Substitutions in a minibinder against the ribonuclease P protein component

The target is the ribonuclease P protein component: MTKAGRLTKRSEFLAARRGRRLNGPYFFIETLVRGDDEPPRFGLTVTKKVGNAVARNRIRRRLREAIRTAAGSEMRNGVDYVIVARRDVLNVAFVTLKDELSRRFSRFDPAKSGPSKNQRQDASASEV

The starting binder has 64 residues: DYLEELAERIKESFTHLKEDYGREMAIRVARDSLEEAKQYPDYYGEHPEAAAVHIQAYEDILRQ

Folding the sequences together gives this model.
Amino acid sequence: MTKAGRLTKRSEFLAARRGRRLNGPYFFIETLVRGDDEPPRFGLTVTKKVGNAVARNRIRRRLREAIRTAAGSEMRNGVDYVIVARRDVLNVAFVTLKDELSRRFSRFDPAKSGPSKNQRQDASASEV
Amino acid sequence: DYLEELAERIKESFTHLKEDYGREMAIRVARDSLEEAKQYPDYYGEHPEAAAVHIQAYEDILRQ
């Protein structure tokens, strides 16, 4: 069973911002097709406009748990995902959060949306 | 090119939102997305043209 990794570098978050956006009412997901077959990775962006620090930490925990327990199985190898929370996510039921993430992940098709010639020269990954 | 693909993907995303949530919800999300692009142009970092493309695409969508 594929276990999703975490994005840890600012450059990874910025790269996803240029990719395809999977929009939705509670969050949107930015995607970057890496061009490799490594496990999916995800990052979370929960800004101050969403709520105070307690609310933001709660949202981060809920998103991580939804991915770990359900929606993560819909994520595709070779793709980085950044989930950007919207204000409306604060009061959504957990089951709805899981279902919405799964729906957005399952609709993404990297074969149709992948970069044509803009990938980094066969994903050499020398950018550290 | 990147900016042209971005505009097309924004319109494609709106079509998928209509399919999944209906027109009223899709319009609400488009409105929210337009306001976000206007309020946070620095979100796109060194790509300020991306904010303008988002704004124009959402304005075109909402005009229909």
């Amino acid at each position: 069973m594929t276990k999703a990794g975490r994005l840890t570098k600012r450059s990874e978050f910025l790269a996803a911002r240029r990719g395809r956006r999977l929009n939705g009412p509670y969050f949107f997901i930015e995607t970057l097709v890496r061009g490799d077959d490594e496990p999916p990775r995800f990052g979370l962006t929960v800004t101050k406009k969403v709520g105070n620090a307690v609310a933001r930490n709660r949202i981060r925990r809920r998103l991580r748990e939804a991915i770990r327990t359900a929606a993560g199985s819909e994520m595709r190898n070779g793709v980085d995902y950044v989930i950007v929370a919207r204000r409306d996510v604060l009061n959504v039921a957990f089951v709805t959060l899981k279902d919405e993430l799964s729906r957005r992940f399952s609709r993404f098709d990297p074969a149709k949306s992948g970069p044509s010639k803009n990938q980094r020269q066969d994903a050499s990954a020398s950018e550290v | 090119d990147y900016l042209e693909e971005l505009a097309e993907r924004i319109k494609e995303s709106f079509t998928h939102l209509k399919e999944d949530y209906g027109r009223e919800m899709a319009i609400r999300v488009a409105r929210d997305s337009l306001e976000e692009a206007k309020q946070y142009p620095d979100y796109y970092g060194e790509h300020p043209e991306a904010a303008a493309v988002h704004i124009q695409a959402y304005e075109d969508i909402l005009r229909q």

Every structure and outcome here is a computed prediction, with no experimental measurement behind it.

Problem. In the binder's loop, Tyr43 lies against target Arg17 and Glu30, hydrogen bonding to Glu30 and, through its backbone, to Arg17. Does Tyr43→Val improve the fit to the target?

Solution. No, predicted binding worsens greatly, and the start remains the running best. The mutant has no reliable bound position, probably because valine is too short and nonpolar to engage Glu30.

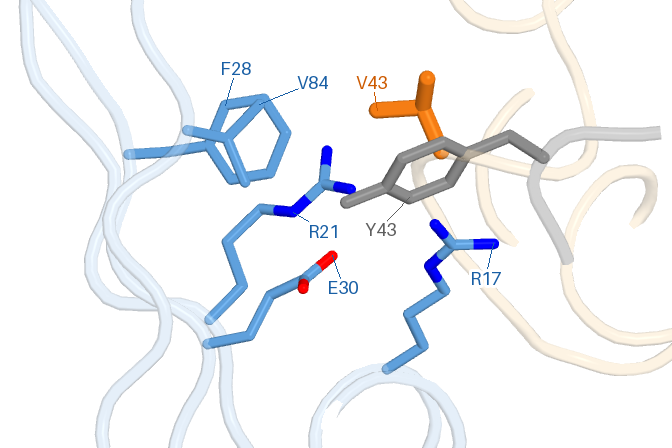
Tyr43→Val overlaid on the earlier pose near target Arg17 and Glu30, with the old side chain gray, the new one orange and target residues blue. Here and below, any dashes link polar atoms that lie close in one sampled model; a bond that most other predictions lack is treated as absent in the text.

Problem. Next along the loop, binder Tyr44 only grazes target Arg21. Is binding gained or reduced with Tyr44→Trp?

Solution. Gained, by prediction, and this becomes the running best. Trp44 rests against target Arg17 and hydrogen bonds to its backbone. The larger ring and its NH group seem to reach what tyrosine cannot.

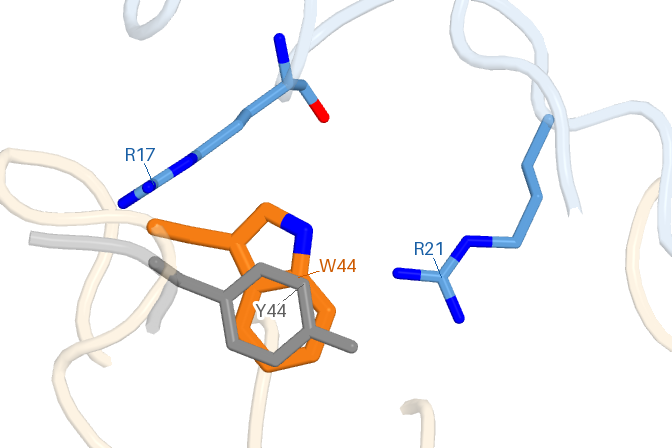
Tyr44→Trp beside target Arg17 and Arg21.

Problem. Binder His47, also in the loop, leans on target Arg18 and hydrogen bonds to it. Evaluate His47→Asn: better binder, worse binder, or equivalent?

Solution. A better predicted binder, so it is carried forward. Asn47 has no lasting target contact, and the contacts of binder Arg9 with target Arg20 and binder Tyr58 with target Asn23 fade. These losses do not explain the gain.

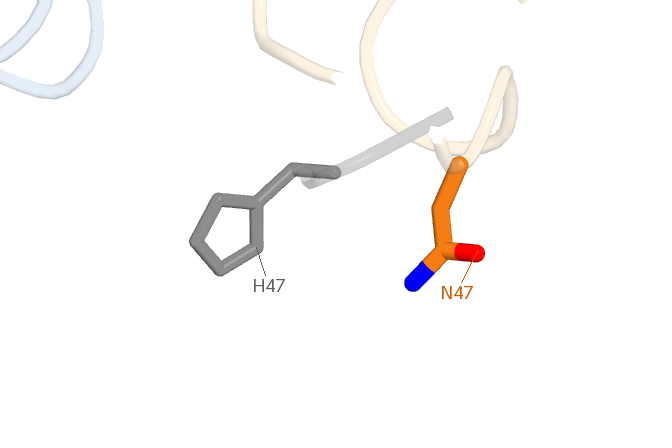
His47→Asn, with the old binder overlaid on the new pose and no target residue near enough to draw.

Problem. On the binder's third helix, Tyr58 now only brushes target Asn23. Might the Tyr58→Glu mutant bind more poorly?

Solution. Yes, much poorer binding is expected, and no convincing complex forms. With so little direct contact to lose, the cause may be a negative charge placed where the fold or interface cannot accommodate it.

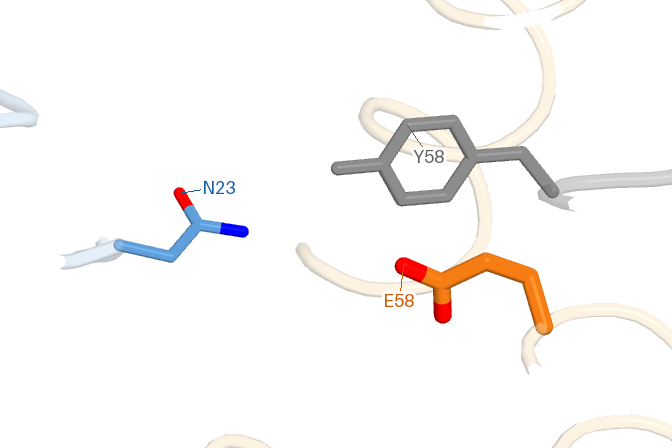
Tyr58→Glu beside target Asn23.

Problem. Binder loop residues Tyr43 and Trp44 both hold target Arg17, and Tyr43 also bonds to target Glu30. Can you tell me whether Tyr43→Trp/Trp44→Asp binds more tightly or more loosely than the running best?

Solution. Far more loosely in the prediction, with no dependable placement on the target. Either substitution could disrupt the aromatic cluster around Arg17, and their effects cannot be separated here.

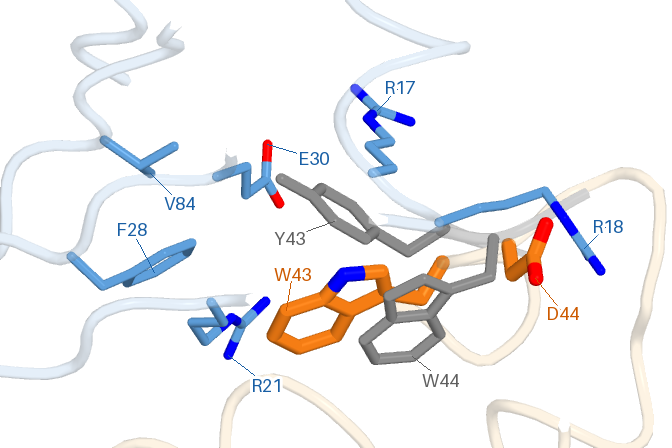
Tyr43→Trp/Trp44→Asp overlaid on the earlier pose near target Arg17, Arg21 and Glu30.

Problem. On the binder's first helix, Tyr2 rests on target Arg18, while Tyr21 touches target Pro25 and hydrogen bonds to Glu100 and Arg104. Does Tyr2→Glu/Tyr21→Phe improve complementarity?

Solution. No, computed binding falls sharply and the bound position becomes uncertain. Phenylalanine lacks the hydroxyl for those hydrogen bonds, though losing the ring at position 2 may matter too.

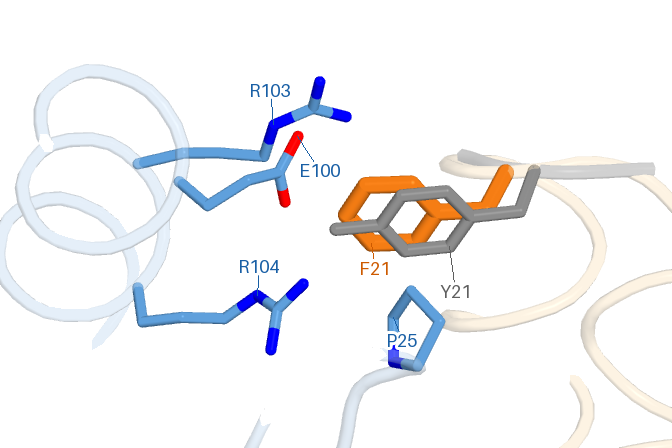
Tyr21→Phe overlaid on the earlier pose near target Pro25, Glu100, Arg103 and Arg104.

Problem. Binder Ser13, on the first helix, lightly touches target Arg21 and Asn23. Is binding gained or reduced with Ser13→Met?

Solution. Greatly reduced, the prediction says, and no clear binding arrangement emerges. There is probably too little room for methionine between this helix and the target strand.

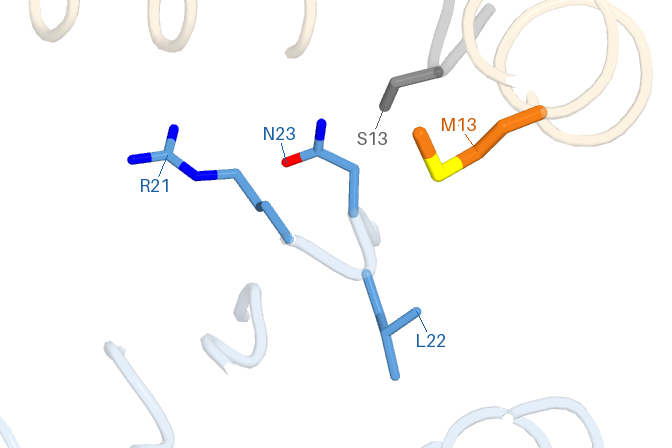
Ser13→Met beside target Arg21, Leu22 and Asn23.

Problem. Arg9 on the binder's first helix skims target Arg18, Gly19 and Arg20, and Asp32 on its second skims target Arg86. Evaluate Arg9→Gly/Asp32→Glu: better, worse, or equivalent?

Solution. A better binder as modelled, and the new running best. Both new residues make only faint contact. Elsewhere, binder Ser13 bonds to the backbone of target Asn23, binder Val29 settles against that residue, and binder Tyr21 bonds to target Arg103, while binder Tyr2 leaves Arg18. Removing a positive charge near target arginines may help, as may the longer acid.

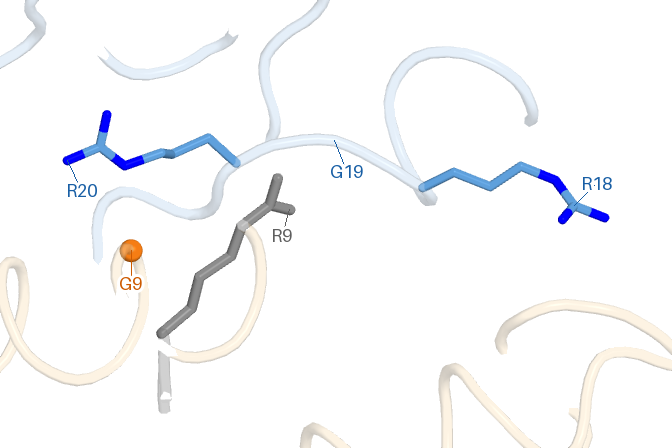
Arg9→Gly beside target Arg18, Gly19 and Arg20.

Problem. On the binder's first helix, Leu17 sits against target Asn23, while Asp20 touches target Arg103 and forms salt bridges with Arg104 and Arg107. Might Leu17→Phe/Asp20→Asn bind more poorly?

Solution. Yes, far poorer binding is expected, with no trustworthy complex. Asparagine gives up the charge behind those bridges, and phenylalanine may crowd Asn23; either could be responsible.

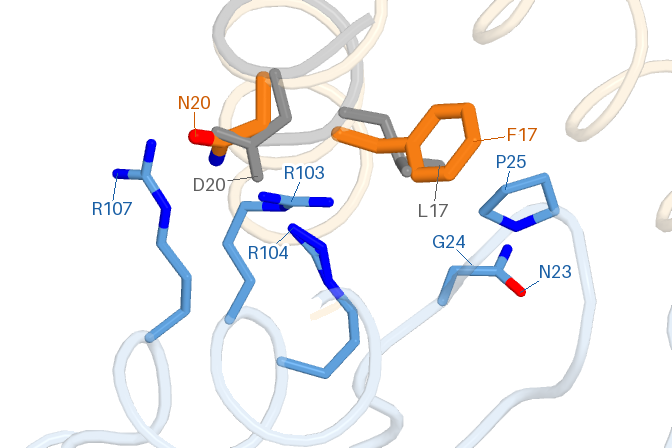
Leu17→Phe/Asp20→Asn overlaid on the earlier pose near target Asn23, Arg103, Arg104 and Arg107.

Problem. Now binder Asp20, facing the same target arginines, changes alone. Would you say Asp20→Ile binds more tightly or more loosely than the running best?

Solution. Much more loosely, by prediction, and the mutant cannot be placed reliably. This suggests that the acid matters in itself, since a hydrocarbon side chain cannot pair with those positive charges.

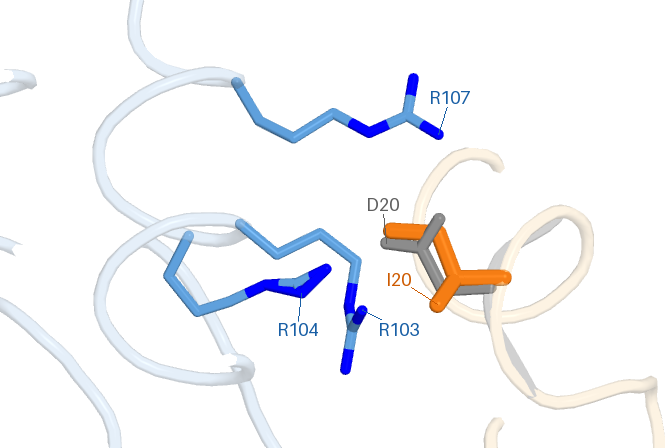
Asp20→Ile overlaid on the earlier pose near target Arg103, Arg104 and Arg107.

Problem. Binder Glu36, on the second helix, forms a salt bridge with target Arg86. Does Glu36→Phe improve complementarity?

Solution. No, predicted binding is far worse. Phe36 meets target Phe28 and binder Tyr2 returns to target Arg18, but the bridge is gone, as are the contacts of binder Tyr21 with target Arg103 and binder Val29 with target Gly24. Aromatic contact apparently cannot replace the charge pair.

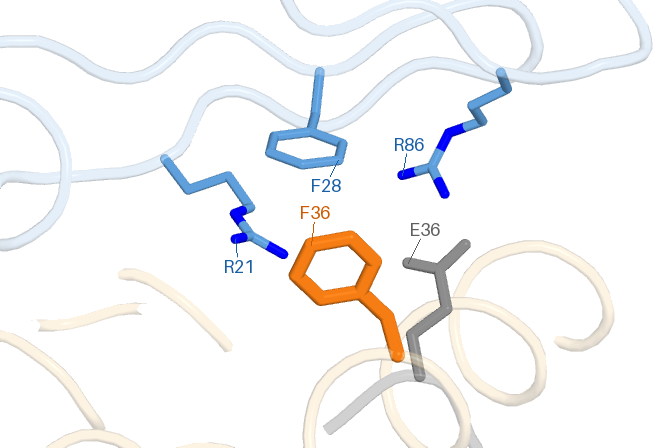
Glu36→Phe beside target Arg21, Phe28 and Arg86.

Problem. Back in the loop, binder Tyr43 still holds target Arg17 and Glu30. Is binding gained or reduced with Tyr43→Arg?

Solution. Heavily reduced, as computed. Arginine could in principle pair with Glu30, but instead its backbone bonds to target Arg21. The binder's loop contacts shift: Asp42 bonds to Arg17 through its backbone, Trp44 meets Arg21 and loses its bond to Arg17, and Tyr40 loses one to target Lys49. The nearby target arginines may repel the added charge.

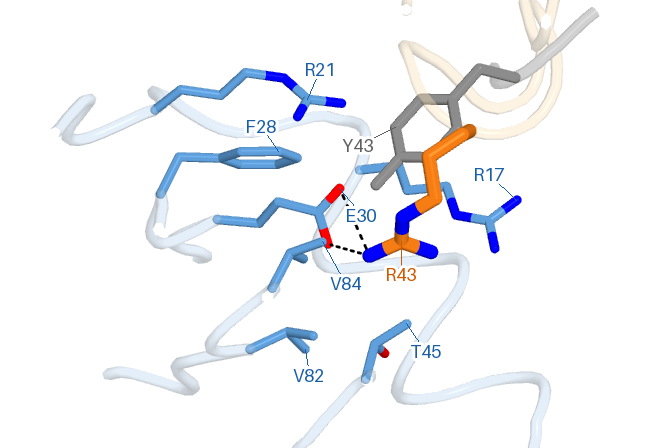
Tyr43→Arg beside target Arg17, Arg21, Phe28 and Glu30.

Problem. Binder Glu19, on the first helix, makes a salt bridge with target Arg107. Evaluate Glu19→Tyr: better, worse, or equivalent?

Solution. About equivalent in predicted binding, so Glu19 stays. Tyr19 hardly reaches Arg107. Binder Ser13 and Phe14 gain contacts with target Asn23 as binder Leu17 and Val29 lose theirs. The bridge may be dispensable because binder Asp20 also pairs with Arg107.

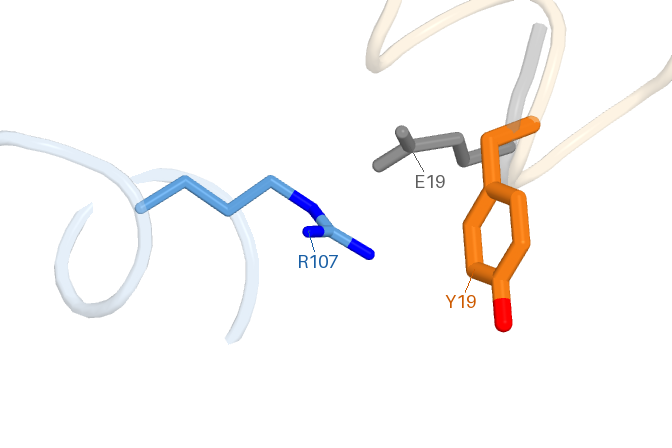
Glu19→Tyr beside target Arg107.

Problem. Asn47 in the binder's loop grazes target Arg18, and Tyr58 on its third helix again hydrogen bonds to target Asn23. Might Asn47→His/Tyr58→Gln bind more poorly?

Solution. No; it is predicted to bind better and becomes the running best. His47 regains its packing and hydrogen bond with Arg18, Gln58 only brushes Asn23, and binder His54 comes to rest on target Arg21. Since removing His47 helps in an earlier mutant, its value may depend on context, and neither substitution earns sole credit.

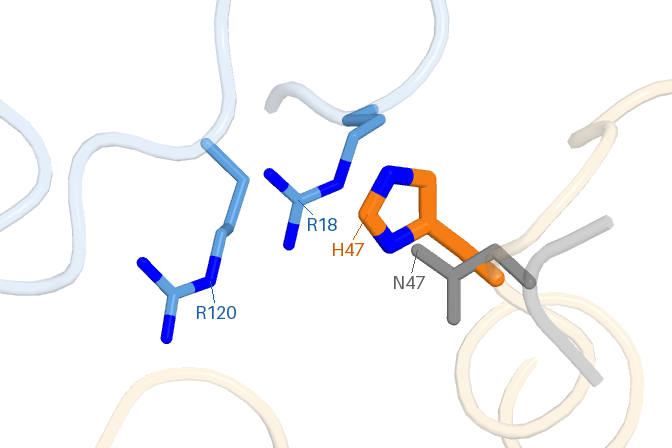
Asn47→His beside target Arg18 and Arg120.

Problem. Gly9 on the binder's first helix skims target Arg20 and Arg21, and His54 on its third lies against Arg21. Can you tell me whether Gly9→Gln/His54→Gln binds more tightly or more loosely?

Solution. Far more loosely, as modelled. Gln9 scarcely meets Arg20, and Gln54 scarcely meets Arg21. Binder Tyr21 gains contact with target Arg104, but binder Ser13 and Val29 lose their hold on target Asn23. Added bulk at position 9, the lost ring at 54, or both may be responsible.

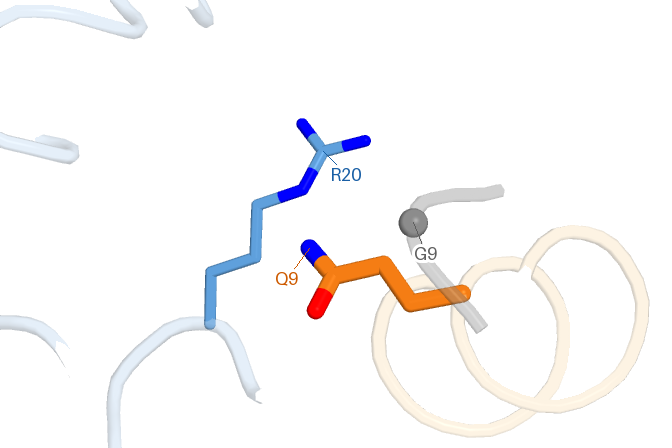
Gly9→Gln beside target Arg20.

Problem. Binder Tyr43 continues to link the loop to target Arg17 and Glu30. Does Tyr43→Gln improve the fit?

Solution. No, predicted binding drops steeply, leaving no well-defined complex. Glutamine can hydrogen bond, so polarity alone seems insufficient without tyrosine's ring and reach.

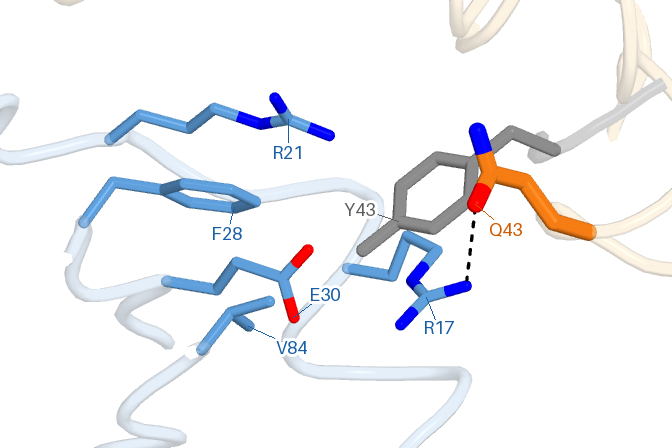
Tyr43→Gln beside target Arg17, Phe28 and Glu30.

The best design overall carries Arg9→Gly/Asp32→Glu/Tyr44→Trp/Tyr58→Gln, has a confidently modelled interface, and is predicted to bind far better than the start: DYLEELAEGIKESFTHLKEDYGREMAIRVARESLEEAKQYPDYWGEHPEAAAVHIQAQEDILRQ

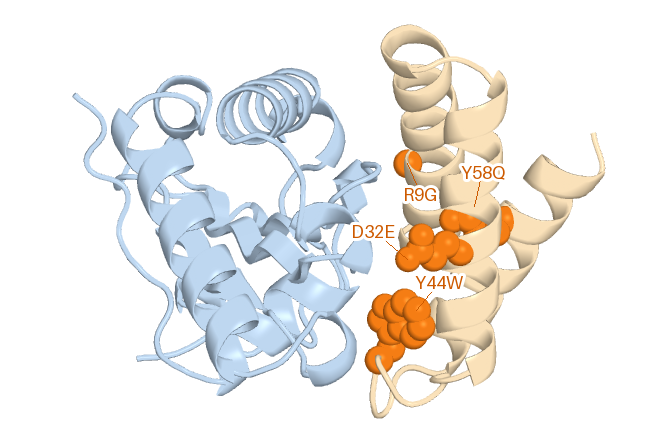
The whole final complex, with the target pale blue, the binder pale orange and side chains that differ from the start as orange spheres.

What does this target want? The predictions favor acids facing its arginines, especially binder Asp20 at target Arg104 and Arg107, and binder Glu36 at target Arg86. Binder Glu32 also pairs with Arg86 in the final model, while binder Glu19 appears replaceable. They also favor aromatic residues that hydrogen bond: binder Tyr43 at target Arg17 and Glu30, binder Trp44 at Arg17 and, less certainly, binder Tyr21 at target Pro25 and Glu100.

Along the target stretch from Arg20 to Pro25, the favored binder keeps Ser13 small and offers nonpolar Leu17, Met25 and Val29. Its Gly9 and His54 may help, though both are tested only in paired substitutions. The predictions argue against replacing the binder's Tyr43, putting hydrophobic residues in place of Asp20 or Glu36, adding bulk at position 13, or placing an acid at position 58.